# An antibody Fv against a DUF2087 domain-containing protein

The binder covered a patch of helix and loop on a DUF2087 domain-containing protein from Spirochaetota. Its light chain lay along a helical face of leucines and lysines, and its heavy chain over the neighbouring loops.

Target sequence: MTFMENVENLKTIVNSDGIIIRWPKKKEEKRAVLEYLITKFEKGCKYSELEVNLIIKKWHSFGDHSLLRRELYDAFLMDRSPDCSEYWVHETE

Starting Fv: VH: QVQLVQSGAEVKKPGASVKVSCKASGYTFDDFAIHWVRQAPGQGLEWMGTIYLTRGEANYAQKFQGRVSMTRDTSTSTVYMELSSLRYEDTAVYYCARSGGYDDSGNYLSSGGALAYWGQGTLVTVSS VL: QSVLTQPASVSGSPGQSITISCTGTSSDVLIFDFVSWYQQHPGKAPKLMIYEVSKRPSGVSSRFSGSKSGNTASLTISGLQAEDEADYYCFSDLINDEYVFGGGTKLTVL

Predicted structure:
């Protein structure tokens, strides 16, 4: 299923401006939101925590960037250094 | 219309605790974070912490760590801020403010600390 | 942790433009894209005037504008009016998901 198909399946969660407007309760919907959100990051780039927060704040409305940052890491969509000084899009083999 | 209505003024002795409430209406309660901000008489605004209503967790300013607790009751659309071990310098007006979302005209405020909606303030006086 | 520095006071005459600065330490520069500005009249709650550096919410006069350069954000008020006399605060994100207000600036309209 493509990112666009996932966005279309989540019409009540991502609005017409592409903004995530709530954090869903279902595991499958959480995964789809996170797969959409990670598309806002460039592969091969390193980000500080503040830069990650900036991108997340642009794309969701409910004021919880720290939740979404943690969920990206826990879902193996985003990696970080042990001291959290650098973040990057997870690269799969 | 978004409204944040706070509990009434409190007078407390040093060493006591105070719990200020902030009842939200006019929007979906779980969809937004709430900040707590205080202002001592004649002084500036001071951020105390944020409660994230999506998960009921809070992040506190380092200065208040260990003395402040922020909680929610989703059934009443109310957030609470409790400050313990009160000192004379904790005398202040305490505000709740909503972060993020859209305003009444459809402008996107993003989640970056745009505090468009404020409670009326709660005066807490700490005196012997 | 970082401090946002504002001048303690500024003044202007009716009809003039004034600018209020908000300067972070070098460690704060990356988060200035989310600076917001608040107006507070005596005895009142703060009012959001500017968000995300330069955006105006509905109901705020176009006389209020914001900008940034380097580690300094600025609020500019053109066509100064008596009711603009108030305290003004900048507000920004910090590391570790914290936030900070500037010390505040008292604007006097002469």
């Amino acid at each position: 299923m493509t990112f666009m198909e996932n966005v279309e399946n989540l019409k009540t969660i991502v609005n017409s401006d592409g903004i995530i407007i709530r954090w869903p309760k279902k595991k499958e919907e959480k995964r789809a939101v996170l797969e959409y959100l990670i598309t806002k990051f460039e592969k091969g780039c390193k980000y500080s925590e503040l830069e990650v927060n900036l991108i997340i704040k642009k794309w969701h409305s409910f004021g919880d960037h720290s939740l979404l940052r943690r969920e990206l890491y826990d879902a193996f969509l985003m990696d970080r250094s042990p001291d959290c000084s650098e973040y990057w899009v997870h690269e799969t083999e | 219309q978004v409204q944040l209505v706070q509990s009434g003024a409190e007078v407390k002795k040093p060493g006591a605790s105070v719990k200020v409430s902030c009842k939200a209406s006019g929007y979906t309660f779980d969809d937004f974070a709430i900040h707590w901000v205080r202002q001592a008489p004649g002084q500036g605004l001071e951020w105390m912490g944020t409660i994230y209503l999506t998960r009921g967790e809070a992040n506190y300013a380092q200065k208040f760590q260990g003395r402040v607790s922020m909680t929610r009751d989703t059934s009443t659309s109310t957030v609470y801020m409790e400050l313990s071990s009160l000192r004379y310098e904790d005398t202040a007006v305490y505000y709740c403010a909503r972060s993020g979302g859209y305003d009444d005209s459809g402008n996107y405020l993003s989640s970056g600390g745009a505090l468009a909606y404020w409670g009326q303030g709660t005066l807490v006086t700490v005196s012997s | 942790q970082s401090v946002l520095t504002q001048p303690a006071s500024v003044s202007g005459s009716p009809g003039q433009s004034i600018t209020i600065s908000c300067t972070g330490t070098s460690s704060d520069v990356l988060i200035f894209d989310f600076v917001s500005w608040y107006q507070q009249h005596p005895g009142k709650a703060p009012k959001l005037m500017i968000y995300e550096v330069s955006k105006r919410p509905s109901g705020v006069s176009s006389r209020f504008s914001g900008s940034k350069s380097g580690n300094t954000a600025s609020l500019t008020i053109s066509g100064l009016q008596a009711e603009d006399e108030a305290d003004y605060y900048c507000f920004s994100d910090l590391i570790n998901d914290e936030y900070v207000f500037g010390g505040g600036t008292k604007l006097t309209v002469l």

All structures and effects described were predicted by a model and may not reflect real binding. Numbering is sequential along each chain. Binder residues are labelled heavy or light, and unlabelled residues belong to the target.

## The heavy chain around Ser61 and Asp64

The first step was heavy p.Tyr108His in CDR-H3, and its predicted affinity seemed about level with that of the starting design. Histidine still lay against Ile19 and Ser61 but lost tyrosine's hydrogen bond to the His60 backbone, suggesting that this bond mattered little. The swap was not kept.

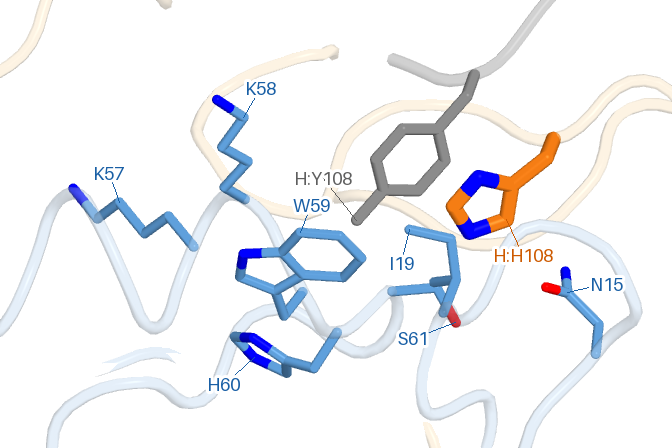
Heavy p.Tyr108His near Ile19, His60 and Ser61, with the old side chain gray, the new one orange and target residues blue. In every panel, a dashed line is a polar contact in that particular model; the description keeps to bonds found in a majority of the models.

Once heavy p.Tyr52Ala was made in CDR-H2, the binder was predicted to grip more tightly, and this became the best design so far. Tyrosine had covered Gly63 and Asp64, whereas alanine met only Asp64, and heavy Arg55 lost its hydrogen bond to Ser66. These losses did not explain the gain, although the ring may have crowded the loop.

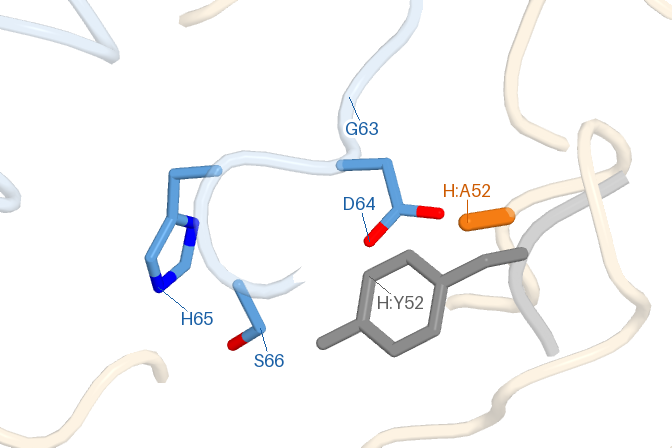
Heavy p.Tyr52Ala beside Gly63 and Asp64.

## The CDR3 loops and the leucine face

With heavy p.Tyr108Phe and light p.Ile95Leu together, modelled affinity rose, and both were carried forward. Heavy Phe108 reached Ile19 as well as Ser61, which the tyrosine had by then been touching alone. In CDR-L3, light Leu95 extended isoleucine's contact with Leu50 to Leu54 and Lys57, and its backbone hydrogen-bonded to Asn53. Either swap could have helped by burying more nonpolar surface.

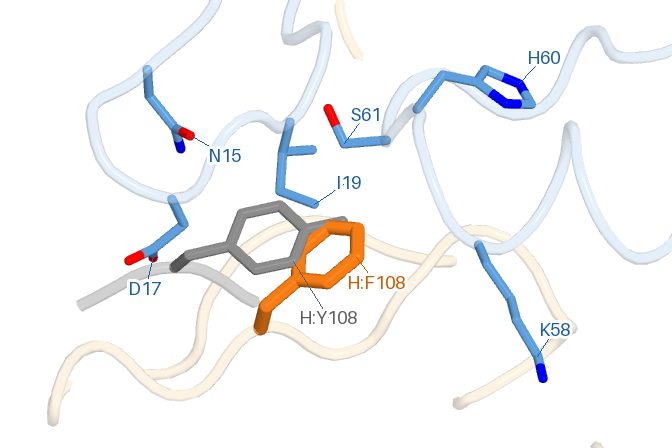
Heavy p.Tyr108Phe near Ile19, His60 and Ser61.

The computed effect of light p.Leu95Tyr with light p.Asn96Asp was negative. Tyrosine held none of leucine's contacts. Light Asp96, replacing a residue that had only brushed Leu50, hydrogen-bonded to Asn53 and His65 but brought its negative charge close to Glu49. Lost packing, repulsion or both may have outweighed the new bonds, and the pair was dropped.

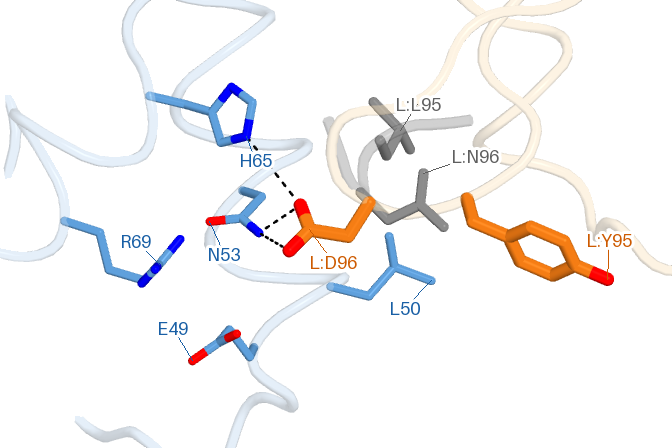
Light p.Leu95Tyr and p.Asn96Asp near Glu49, Leu50, Asn53 and His65, with the old binder laid onto the new pose.

## CDR-H1 and its neighbours

Introduced into the best design so far, heavy p.Phe32Trp, p.Ala33Phe and p.Tyr102His with light p.Phe34Ile produced a large predicted loss of binding. Previously, heavy Phe32 and heavy Ala33 had skirted the loop around Phe62, heavy Tyr102 had hydrogen-bonded to Asn15 and Asp17, and light Phe34 had rested on Leu54 and Lys57. The discarded variant could not be placed reliably on the target, so its contacts offered no explanation.

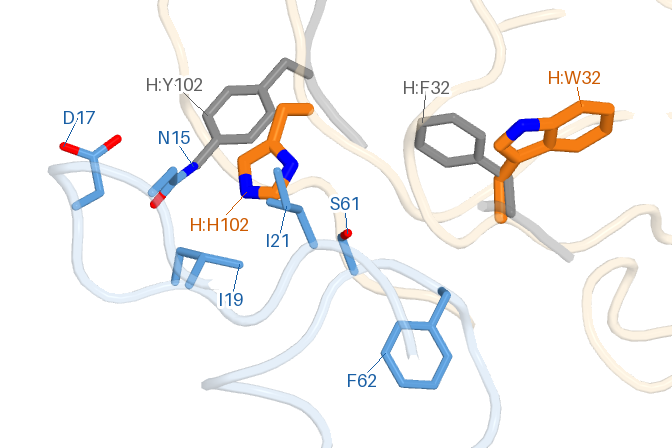
Heavy p.Tyr102His and p.Phe32Trp near Asn15, Asp17 and Phe62, with the variant laid onto the earlier design's pose.

Tried alone, heavy p.Ala33His seemed to leave predicted affinity far lower, and was rejected. Where alanine had hardly reached Phe62 and Gly63, histidine hydrogen-bonded to their backbone and pressed on Gly63, while heavy Ala52 lost Asp64. The site probably had little room for a ring, consistent with the preceding result for the variant carrying phenylalanine there.

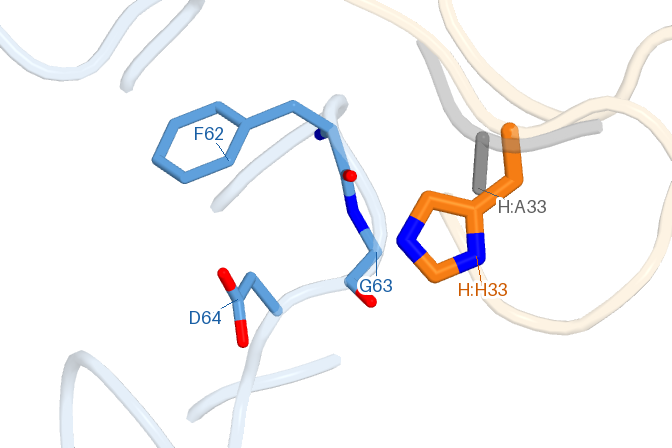
Heavy p.Ala33His beside Phe62, Gly63 and Asp64.

Once heavy p.Phe32His, p.Phe108Tyr and p.Ser110Ile were combined with light p.Leu95Val, the modelled grip was far looser. Heavy His32 remained peripheral. Heavy Tyr108 traded Ile19 for Ile21 and hydrogen-bonded to Ser61, while heavy Ile110 took up Ile19 and heavy Ser111 lost His60. Light Val95 retained only Leu50. Both CDR3 contact patches had changed, so no single swap could be blamed, and none was kept.

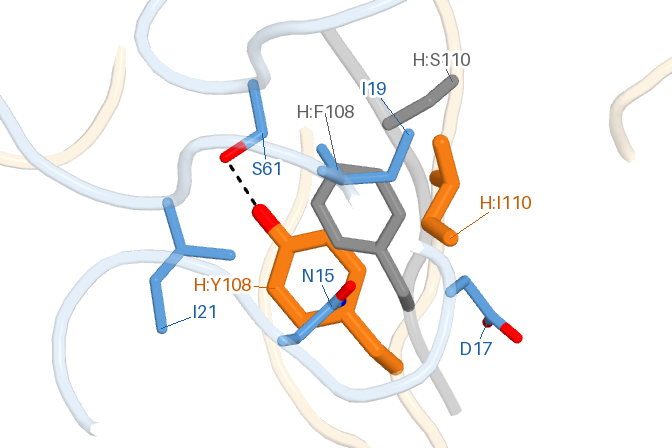
Heavy p.Phe108Tyr and p.Ser110Ile near Ile19, Ile21 and Ser61, with the old binder laid onto the new pose.

## The helix around Leu54

When the binder carried light p.Leu95Gly, its expected affinity fell. Glycine only grazed Leu50 and Leu54, and the Lys57 contact and the backbone bond to Asn53 disappeared. This isolated swap suggested that leucine's side chain both covered the helix and positioned its own loop. Leucine stayed.

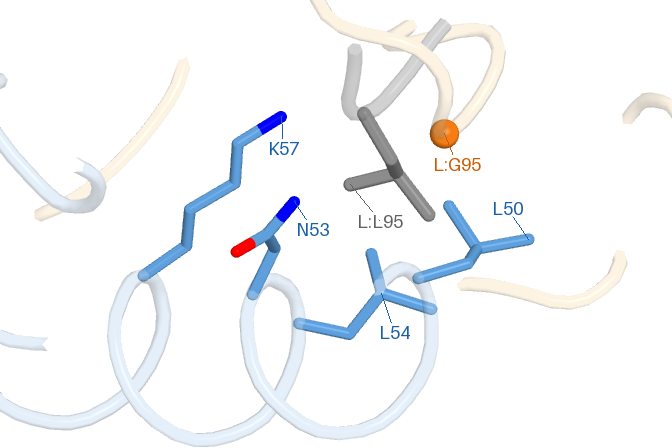
Light p.Leu95Gly facing Leu50, Asn53, Leu54 and Lys57.

Light p.Phe34Tyr, in CDR-L1, had a negative effect on predicted binding and was set aside. Phenylalanine had lain against Leu54 and Lys57, but tyrosine merely skimmed Lys57 and Lys58, and light Leu95 lost its bond to Asn53. The added hydroxyl was perhaps difficult to accommodate in a close-fitting, nonpolar site.

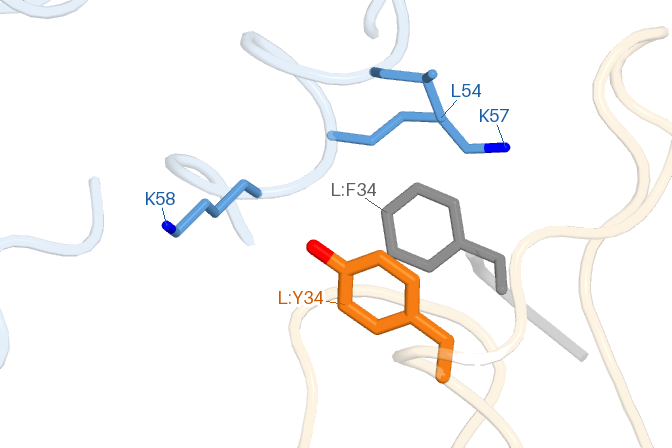
Light p.Phe34Tyr beside Leu54, Lys57 and Lys58.

Introduced together, heavy p.Tyr102Lys and light p.Asp33Ala, p.Leu95Met and p.Tyr99Trp produced a computed loss of binding. Heavy Lys102 gave up the hydrogen bonds to Asn15 and Asp17, and light Trp99 the bond to Lys57. Light Ala33 scarcely reached Leu54, which aspartate had contacted, and light Met95 kept only Leu54. Any of these losses could have contributed, and the set was abandoned.

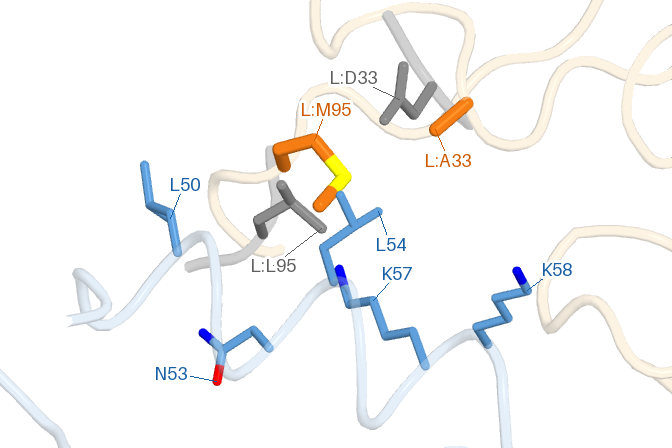
Light p.Leu95Met and p.Asp33Ala near Leu50, Leu54 and Lys57.

The light p.Asp33Tyr variant appeared to have higher predicted affinity and became the best design so far. Aspartate had met only Leu54, whereas tyrosine spanned Leu54 and Lys58. An aromatic ring can cover both a leucine and the hydrocarbon stem of a lysine, which probably suited this face better than a short carboxylate.

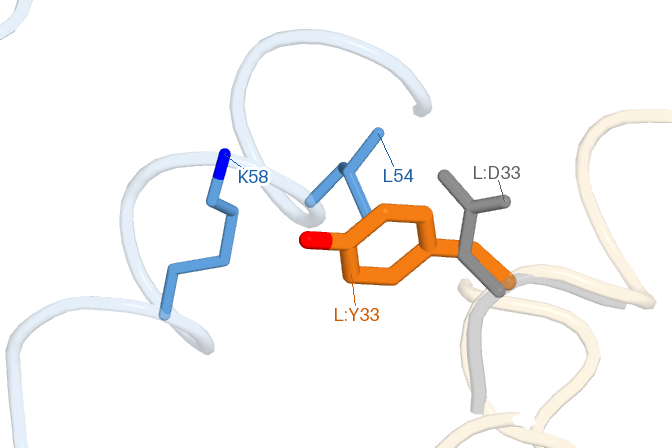
Light p.Asp33Tyr beside Leu54 and Lys58.

## Across the helix and the adjoining loops

Once heavy p.Asp30Tyr, p.Phe32His, p.Ser111Thr and p.Gly112Thr were made, the binder was expected to hold the target more tightly, and all were retained. Heavy Tyr30 and heavy His32 stayed marginal near Phe62, and heavy Thr112 came just within reach of Lys57. Heavy Thr111 lacked serine's hydrogen bond to the His60 backbone but still bonded to that of Lys57, and nestled against Ile19, His60 and Ser61. Unchanged heavy Asp31 gained a salt bridge to Arg22. This bridge and threonine's extra methyl were plausible contributors, though no swap was isolated.

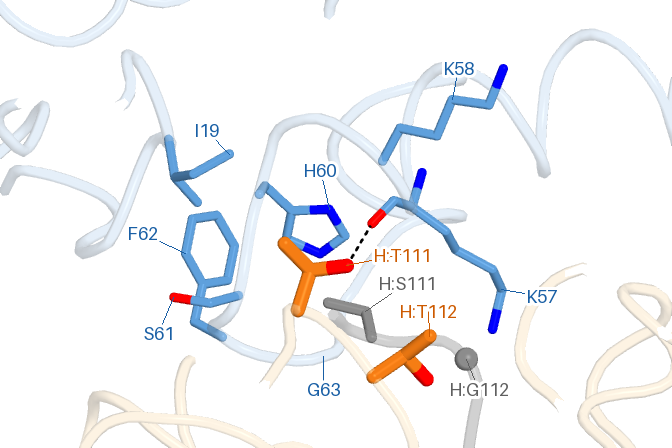
Heavy p.Ser111Thr and p.Gly112Thr near Ile19, Lys57, His60 and Ser61.

With heavy p.Ala52Tyr and p.Arg55Ser alongside light p.Tyr33Phe and p.Phe34Tyr, modelled affinity fell sharply, and the variant was rejected. Heavy Tyr52 again covered Gly63. Heavy Ser55 hydrogen-bonded to Asp64 but lacked arginine's salt bridge there and its contacts with Ser66 and Leu67. Light Phe33 lost Lys58, and light Tyr34 withdrew from Leu54 and Lys57. Both tyrosines had already compared poorly in single swaps, so the cost of removing arginine remained uncertain.

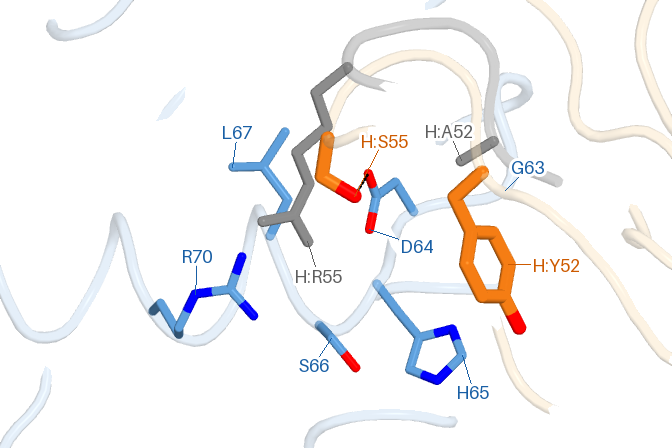
Heavy p.Arg55Ser and p.Ala52Tyr near Gly63, Asp64, Ser66 and Leu67.

The predicted effect of light p.Asp28Leu was about neutral, and it was not adopted. Aspartate had only brushed Leu50, and leucine found no lasting partner. This CDR-L1 position probably lay too far out for a hydrophobic side chain to help.

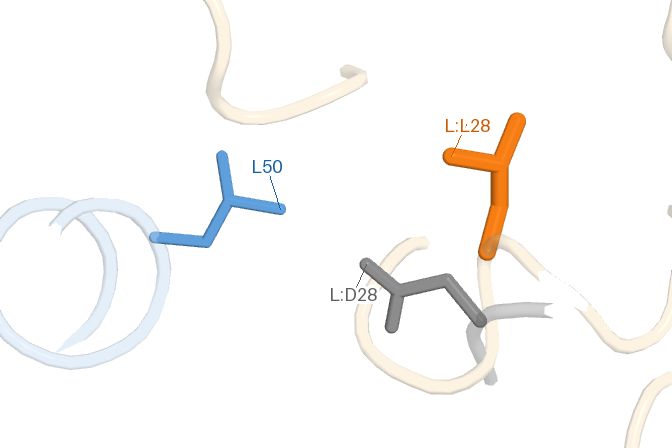
Light p.Asp28Leu near Leu50.

Introduced into the best design so far, heavy p.Asp31Asn and p.Thr111Ser with light p.Tyr33Asp and p.Leu95Val produced a modelled loss of binding. Heavy Asn31 still touched Arg22 but, being uncharged, formed no salt bridge. Heavy Ser111 bonded to the Lys57 and Lys58 backbone without threonine's packing. Light Asp33 left the helix, and light Val95 reached only Leu50. The loss agreed with earlier steps but could not be apportioned, and the swaps were discarded.

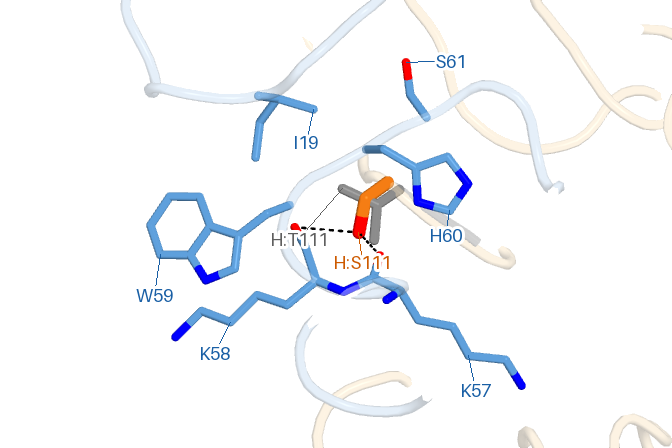
Heavy p.Thr111Ser near Ile19, Lys57, Lys58 and His60.

## What the target asked of a binder

The best design overall came from the twelfth step. It combined heavy p.Asp30Tyr, p.Phe32His, p.Tyr52Ala, p.Tyr108Phe, p.Ser111Thr and p.Gly112Thr with light p.Asp33Tyr and p.Ile95Leu. It had a confidently modelled interface and was predicted to bind far better than the starting Fv.

Final Fv: VH: QVQLVQSGAEVKKPGASVKVSCKASGYTFYDHAIHWVRQAPGQGLEWMGTIALTRGEANYAQKFQGRVSMTRDTSTSTVYMELSSLRYEDTAVYYCARSGGYDDSGNFLSTTGALAYWGQGTLVTVSS VL: QSVLTQPASVSGSPGQSITISCTGTSSDVLIFYFVSWYQQHPGKAPKLMIYEVSKRPSGVSSRFSGSKSGNTASLTISGLQAEDEADYYCFSDLLNDEYVFGGGTKLTVL

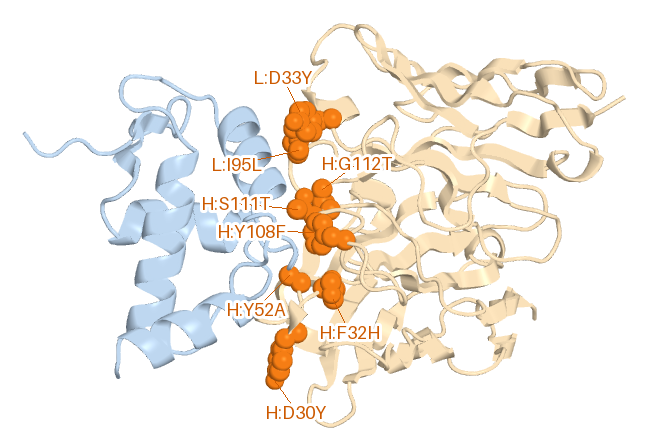
The final complex, with the target pale blue, the binder pale orange and side chains that differ from the start as orange spheres.

On the helix, the predictions favored covering Leu54, Lys57 and Lys58 with light Tyr33, light Phe34 and light Leu95, while light Asp93 and light Tyr99 supplied polar partners for Lys57. Over Ile19 and Ser61 they favored heavy Phe108 and heavy Thr111, and beside Gly63 and Asp64, alanine at heavy 33 and heavy 52. Heavy Asp31 paired with Arg22, heavy Thr54 and heavy Arg55 with Asp64, and heavy Tyr102 with Asn15, although none of these binder residues was tested alone.

The predictions argued against rings at heavy 33 or heavy 52, a hydroxyl on the ring at light 34, and glycine at light 95, where every variant replacing leucine fared worse. An acid near Glu49 was also suspect. Overall, they favored side chains that fitted the available space over those that merely added hydrogen bonds.